Biochemist: What surface does this nanobody cover on its target, the DUF5675 family protein from Helicobacter pylori?

Target: MSKLMILKINRIKQNSKFTSGRFELLDNGQVIQNGATLELGLGECIANGEYSIKWYFSPKNKLFVPLLYSDTLDQNRYIEIHVGNTTKDTQGCILIGKYPTGNGDSIGESRLALYELQFNTKFHEFKVIIS

Starting nanobody: QVQLVESGGGSVQAGGSLRLSCAASGKTSSIDIMGWFRQAPGKEREGVAALTWSGTPFYYADSVKGRFTVSLDNAKNTVYLQMNSLKPEDTALYYCAAIDYSRYGGGDPRDLAYWGQGTQVTVSA

In silico complex, binder last:
């Protein structure tokens, strides 16, 4: 039986320059991956809440990434979970990594974290909960 | 084009070890990641271990963590799967796969891989 996995993102620090957080990937309630997230600062992040994803081939990153959507977030805004280490690598997407770096304004091992997410989810769709 | 040839399979008693090899040839510079997959009779193919083409592991199935190690010999364009503490449940046909994201032209991302022919691993109790 295929169960819909959940990626929980907990935003931990937010100011005018960045939003940093942690994530957990849950399979049937069990954490099977965790790491760090980084987004733009106040007023430039998507709202807390629940999102669906579909796998999208990002021409910029040249790999498959989750593309978020919901009743309040149109998929044509192209808000992705993708690779990058600092907020200079995003215009509104959620960056994923294995751990925070710097003074919490950057993340490390972003590509490895995304590859691990691809394998753990088997490229199946999942829900994203941001809080 | 990438060609993959697996070797190193065989029969072993539980608790034993085997090392699988996967030699890559052709346009190997285009490879992004390499992985090992396995399929037991009557079961779906499952991922076992994977690493980047620079040699950094990033995935192990829970059932093999601590027992299997994936590695890369850059000079030989060969990926290894060192399998220790083997269990009867590890019995399967093991496949090497190379994924090149630049091949994407539409469709399911799971179809991007080049596959080897497989090598059988049989672990007896």
């Amino acid at each position: 039986m295929s169960k819909l996995m959940i990626l929980k993102i907990n935003r931990i620090k937010q100011n005018s320059k960045f939003t940093s957080g942690r994530f957990e990937l849950l399979d049937n309630g069990q954490v099977i991956q965790n790491g760090a997230t980084l987004e733009l600062g106040l007023g430039e992040c998507i709202a807390n809440g629940e999102y669906s994803i579909k796998w999208y081939f990002s021409p910029k990153n040249k790999l498959f990434v989750p593309l978020l959507y919901s009743d309040t977030l149109d998929q044509n805004r192209y808000i992705e979970i993708h690779v990058g280490n600092t907020t200079k690598d995003t215009q509104g997407c959620i960056l994923i990594g294995k751990y925070p770096t710097g003074n919490g304004d950057s993340i490390g091992e972003s590509r490895l974290a995304l590859y691990e997410l691809q394998f753990n989810t088997k490229f199946h769709e999942f829900k994203v909960i941001i809080s | 084009q990438v060609q993959l040839v697996e070797s190193g399979g065989g029969s072993v008693q539980a608790g034993g070890s085997l090392r699988l090899s996967c030699a890559a040839s052709g346009k190997t510079s285009s490879i992004d990641i390499m992985g090992w997959f396995r399929q037991a009779p009557g079961k779906e193919r499952e991922g076992v271990a994977a690493l980047t083409w620079s040699g950094t592991p990033f995935y192990y199935a829970d059932s093999v963590k601590g027992r299997f190690t994936v590695s890369l010999d850059n000079a030989k364009n060969t990926v290894y799967l060192q399998m220790n503490s083997l269990k009867p449940e590890d019995t399967a046909l093991y496949y090497c796969a190379a994924i090149d994201y630049s091949r994407y032209g539409g469709g399911d991302p799971r179809d991007l891989a080049y596959w080897g022919q497989g090598t059988q691993v049989t672990v007896s109790a």

Structural biologist: It covers a target helix bearing L112, Y115, Q118 and F119, the loop residue F123 just beyond, and strand residues F57, L63 and F64. Numbering runs sequentially along each chain, without an antibody scheme. All structures and binding outcomes here are computed, not measured.

Biochemist: The first step is I33V, in CDR1, where the isoleucine rests against the target's Y115 and F119.

Structural biologist: It is predicted to be harmless, with no real gain, so the starting design remains the baseline. Valine keeps Y115 but no longer reaches F119, a contact that seems dispensable here.

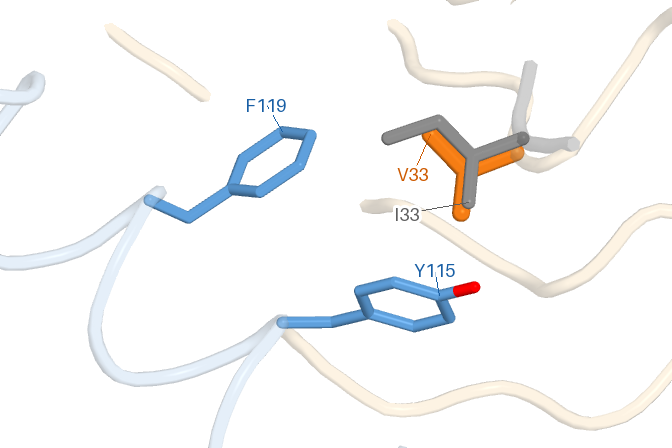
Mutation I33V beside Y115 and F119, with the old side chain gray, the new one orange and target residues blue. The close-ups each come from a single predicted structure, whose polar contacts are dashed; the discussion ignores those that don't recur across predictions.

Biochemist: What about T28I? That CDR1 threonine has no lasting contact with the target.

Structural biologist: The mutation is predicted to strengthen binding and joins the baseline. Isoleucine makes no lasting contact either, but the binder's F58 gains the target's L112 and E116, and its I99 gains F119. The effect is presumably indirect, perhaps through the shape of CDR1.

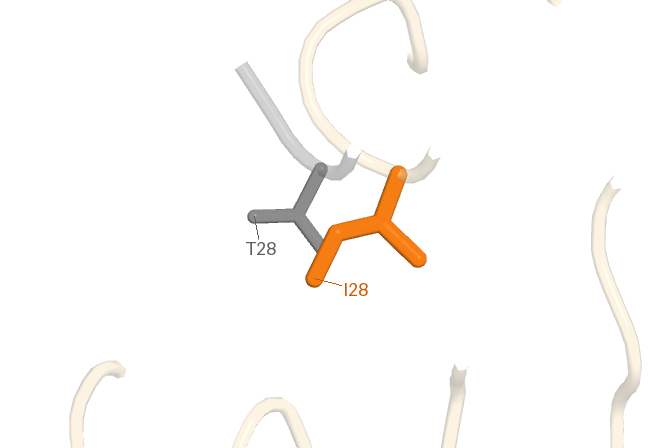
Mutation T28I, with no target residue close enough to draw.

Biochemist: D32Q removes a charge from CDR1, where the aspartate grazes the target's Y115.

Structural biologist: That variant is predicted to bind more weakly. Glutamine grazes Y115 too, so the contacts don't explain the difference.

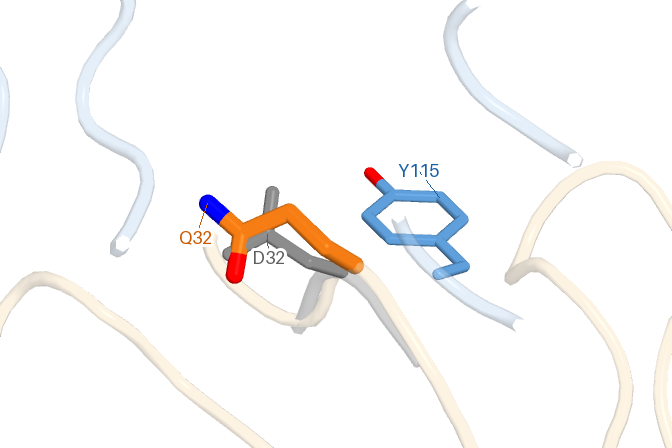
Mutation D32Q with the target's Y115.

Biochemist: In CDR3, Y104 lies against the target's F57 and F64. How does Y104Q fare?

Structural biologist: The predicted effect is negative. Glutamine only brushes those rings, and although the binder's Y101 gains packing with the target's Q118, its T56 loses the target's L112. Glutamine probably covers too little of the aromatic surface.

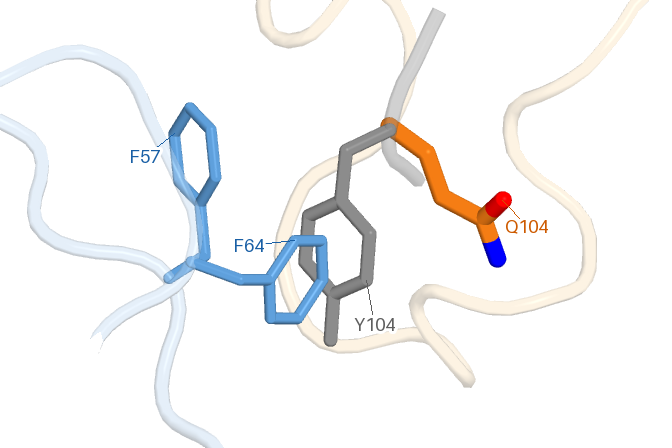
Mutation Y104Q with the target's F57 and F64.

Biochemist: G107L adds a side chain to a CDR3 glycine that just skims the target's F64.

Structural biologist: It is predicted to weaken binding. Leucine gets no more purchase on F64 than glycine does. The loop may need backbone angles that glycine adopts more easily.

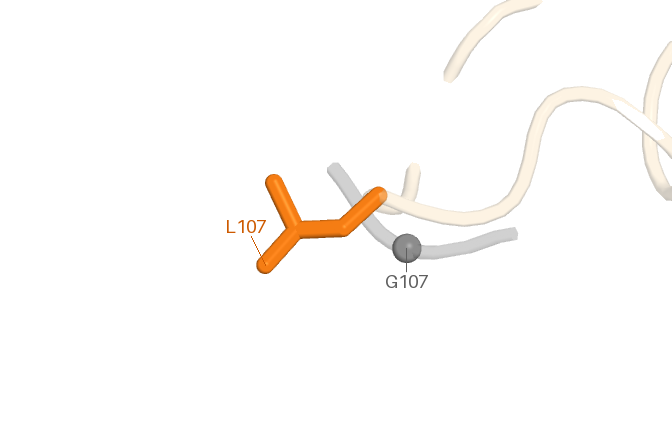
Mutation G107L, with no target residue within drawing range.

Biochemist: Y101, in CDR3, sits against the target's L63 and F64 and hydrogen-bonds to its Q118. What does Y101F do?

Structural biologist: Predicted binding is essentially unchanged, and the baseline keeps tyrosine. Phenylalanine gives up L63 and the hydrogen bond, but nestles among the target's F64, Y115 and F123. Ring packing apparently makes up for the missing hydroxyl.

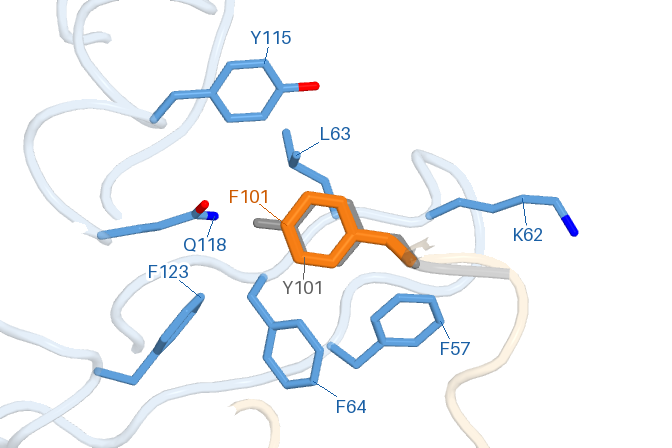
Mutation Y101F amid target residues including L63, F64, Y115, Q118 and F123.

Biochemist: R110N shortens a CDR3 arginine that leans on the target's F123 and, in the baseline, hydrogen-bonds to its H124.

Structural biologist: This is predicted to be harmful. Asparagine scarcely meets F123 and forms no bond to H124, while the binder's F58 loses the target's E116. Arginine's length probably lets it lie along a ring and still reach a polar partner.

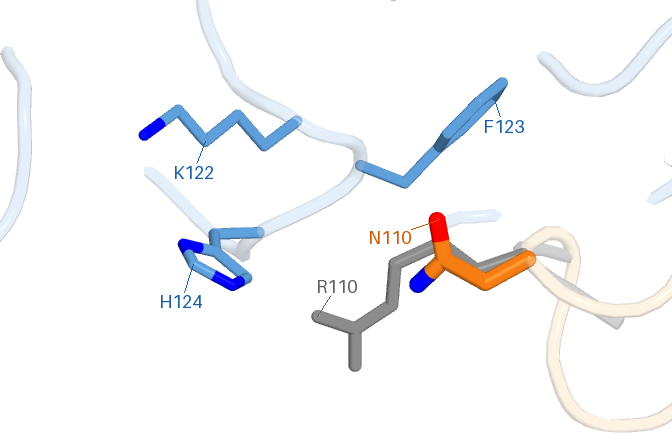
Mutation R110N with the target's K122, F123 and H124.

Biochemist: F58Y adds a hydroxyl in CDR2, on a ring that contacts the target's L112, Y115, E116 and F119.

Structural biologist: The predicted effect is strongly negative. No reliable binding arrangement emerges, so new contacts can't be described. Possibly the ring fits the helix too snugly to accommodate a hydroxyl, which would also be costly to bury without a partner.

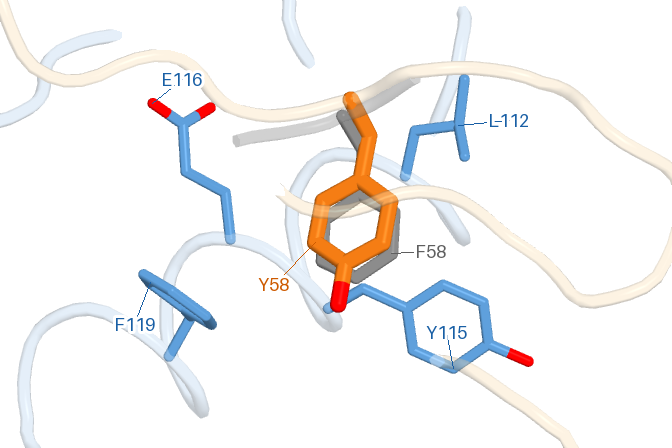
Mutation F58Y with the target's L112, Y115, E116 and F119.

Biochemist: G107I returns to the glycine that skims the target's F64.

Structural biologist: The design is predicted to bind more weakly. Isoleucine also just skims F64, and the binder loses contacts elsewhere: F58 with the target's L112, Y104 with F64, and the hydrogen bond from R110 to H124. Together with leucine, this suggests that bulk here disturbs the loop without adding useful contact.

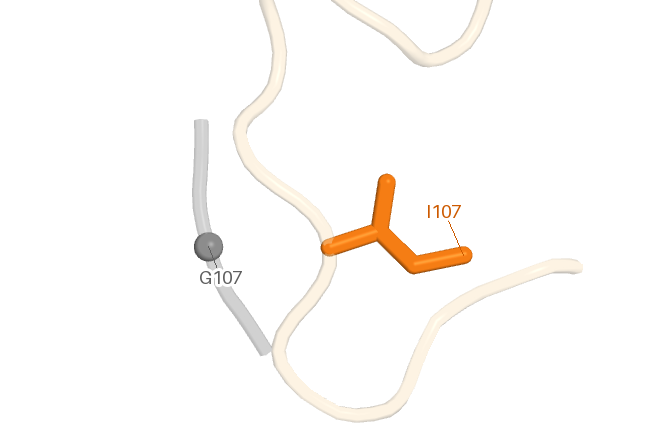
Mutation G107I, with no target residue near enough to show.

Biochemist: And Y101P, replacing the tyrosine that touches the target's L63, F64 and Q118?

Structural biologist: It is predicted to weaken binding greatly. Proline makes only glancing contact with the target's F57. The binder's D32 now packs and hydrogen-bonds with Y115, but its I99 loses F119. Since phenylalanine is tolerated, the likely cost is losing the ring, perhaps compounded by proline's backbone constraint.

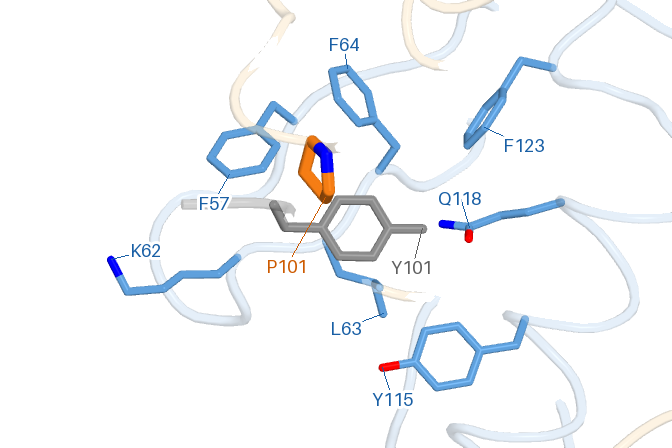
Mutation Y101P amid target residues including F57, L63, F64 and Q118.

Biochemist: F58P puts proline in place of the ring spanning the target's L112, Y115, E116 and F119.

Structural biologist: That is predicted to be very harmful, and the model finds no dependable placement for the binder. Proline cannot cover the same stretch of helix and may distort CDR2. Given the tyrosine result, this site seems to need a close match to phenylalanine.

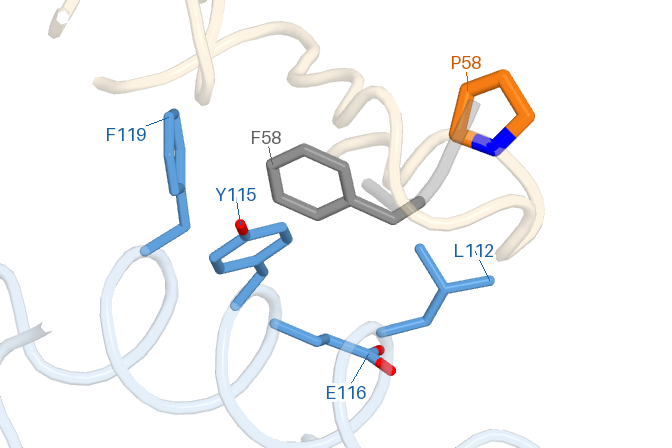
Mutation F58P laid onto the earlier design's pose, with the target's L112, Y115, E116 and F119.

Biochemist: Nearby in CDR2, T56 touches the target's L112. What happens with T56G?

Structural biologist: The variant is predicted to bind much more weakly. Glycine holds no contact with the target, and the binder's I99 loses F119. Removing the side chain may both uncover the leucine and loosen CDR2.

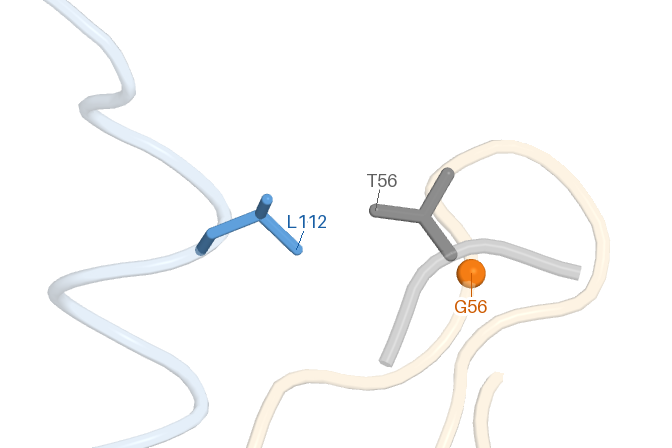
Mutation T56G with the target's L112.

Biochemist: P109G alters a CDR3 proline set against the target's F64 and F123.

Structural biologist: Here the predicted effect is large and negative, with no trustworthy model of the complex. Proline offers aromatic rings a nonpolar face while stiffening its own loop, and glycine probably forfeits both advantages.

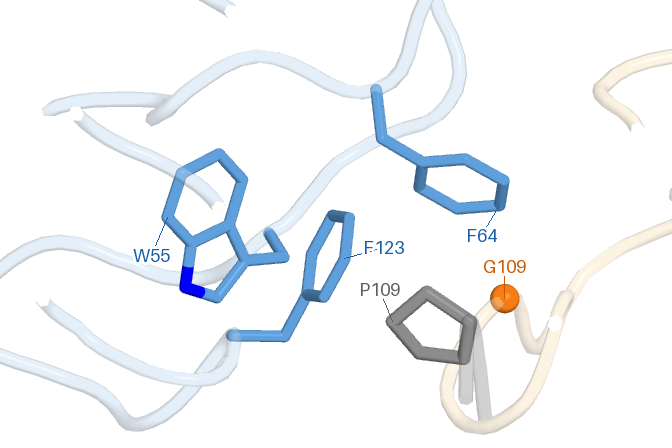
Mutation P109G with the target's W55, F64 and F123.

Biochemist: I33R brings a charge to the isoleucine lying against the target's Y115 and F119.

Structural biologist: It is predicted to weaken binding sharply. Arginine keeps Y115 and hydrogen-bonds to the target's Q118, while the binder's D32 bonds to Y115. However, the binder's Y101 loses its own bond to Q118, and I99 loses F119. As valine is tolerated, I infer that a long, charged side chain disrupts a spot suited to compact nonpolar ones.

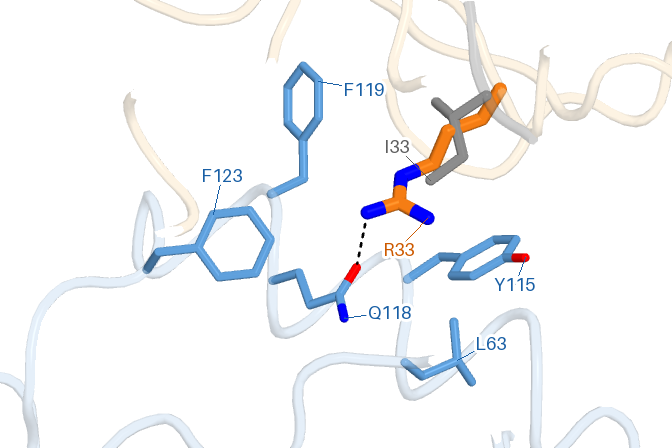
Mutation I33R with the target's L63, Y115, Q118, F119 and F123.

Biochemist: A113F enlarges a CDR3 alanine that makes no consistent contact with the target.

Structural biologist: This design is predicted to bind much more tightly and becomes the baseline. The new ring lies against the target's K122 and F123. The binder's F37 also gains K122, Y59 gains E116, and F58 forms a backbone hydrogen bond with K98. Meanwhile its I33 and F58 lose F119, and T56 loses the target's L112. The ring probably covers unused surface, including lysine's nonpolar stem, though the wider rearrangement may contribute.

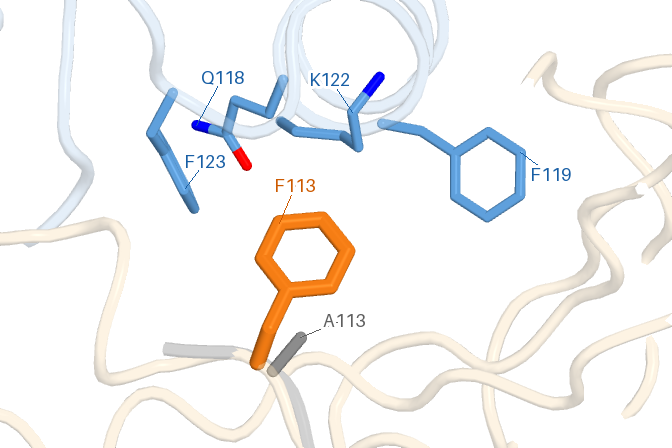
Mutation A113F, with the old binder laid onto the new pose, beside the target's Q118, F119, K122 and F123.

Biochemist: How about G35L, at the end of CDR1, where glycine lightly touches the target's F119?

Structural biologist: It is predicted to be severely harmful, and no convincing pose is found. The absence of a side chain may leave room for F119, which leucine would crowd.

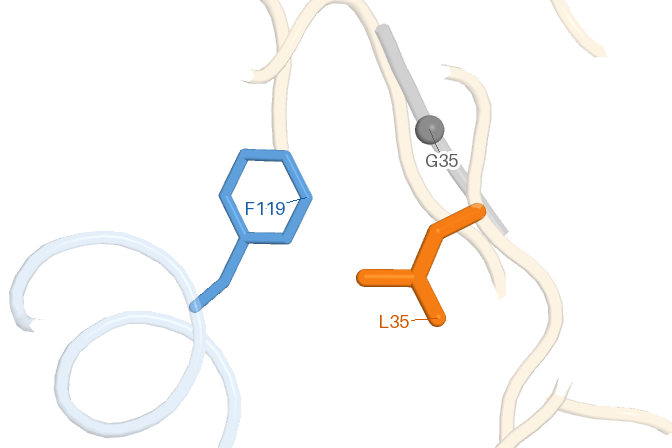
Mutation G35L with the target's F119.

Biochemist: Y104R puts arginine in place of the tyrosine lying against the target's F57 and F64.

Structural biologist: The predicted effect is neutral, so the baseline stands. Arginine keeps contact with both rings, as glutamine largely does not. Its long chain and flat, charged tip can lie against aromatic faces, so coverage probably matters more here than having a ring.

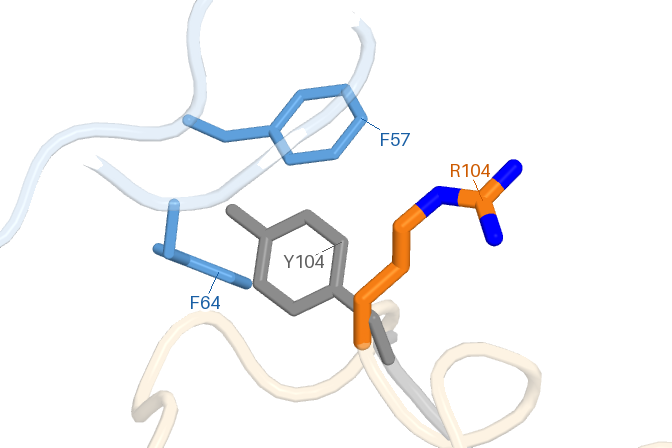
Mutation Y104R with the target's F57 and F64.

Biochemist: Which design comes out best overall?

Structural biologist: The one carrying T28I and A113F. It is predicted to bind much more tightly than the start, and its interface is modelled with confidence.

Final nanobody: QVQLVESGGGSVQAGGSLRLSCAASGKISSIDIMGWFRQAPGKEREGVAALTWSGTPFYYADSVKGRFTVSLDNAKNTVYLQMNSLKPEDTALYYCAAIDYSRYGGGDPRDLFYWGQGTQVTVSA

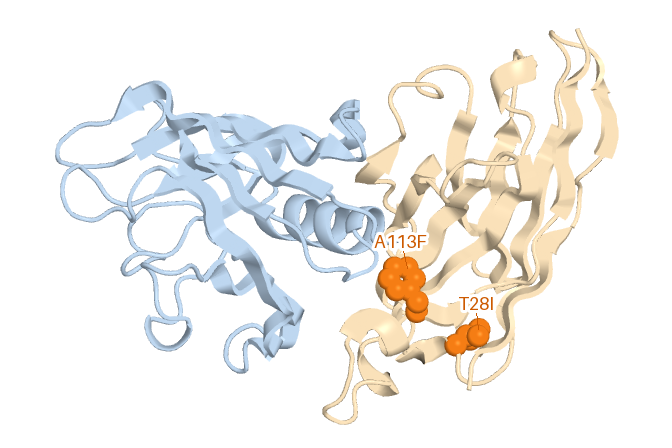
The final complex, with the target pale blue, the binder pale orange and the side chains that differ from the start as orange spheres.

Biochemist: So what does this target want from a binder?

Structural biologist: The predictions favor broad, largely nonpolar coverage of its aromatic residues. Against the target's helix, they favor phenylalanine at binder position 58 and a compact hydrophobic residue at 33. The binder's F37, A50 and Y59 also meet the target's F119, though their roles are untested.

Across the target's F57, F64, K122 and F123, they favor an aromatic ring at binder position 101, tyrosine or arginine at 104, proline at 109, arginine at 110 and phenylalanine at 113. Isoleucine at 28 appears to help indirectly, and aspartate at 32 is preferred to glutamine for unclear reasons.

They argue against bulky replacements for the binder's glycines 35 and 107, arginine at 33, tyrosine at 58, proline at 58 or 101, glycine at 56 or 109, and shorter amide side chains at 104 or 110. In these models, a new hydrogen bond does not make up for disturbed packing.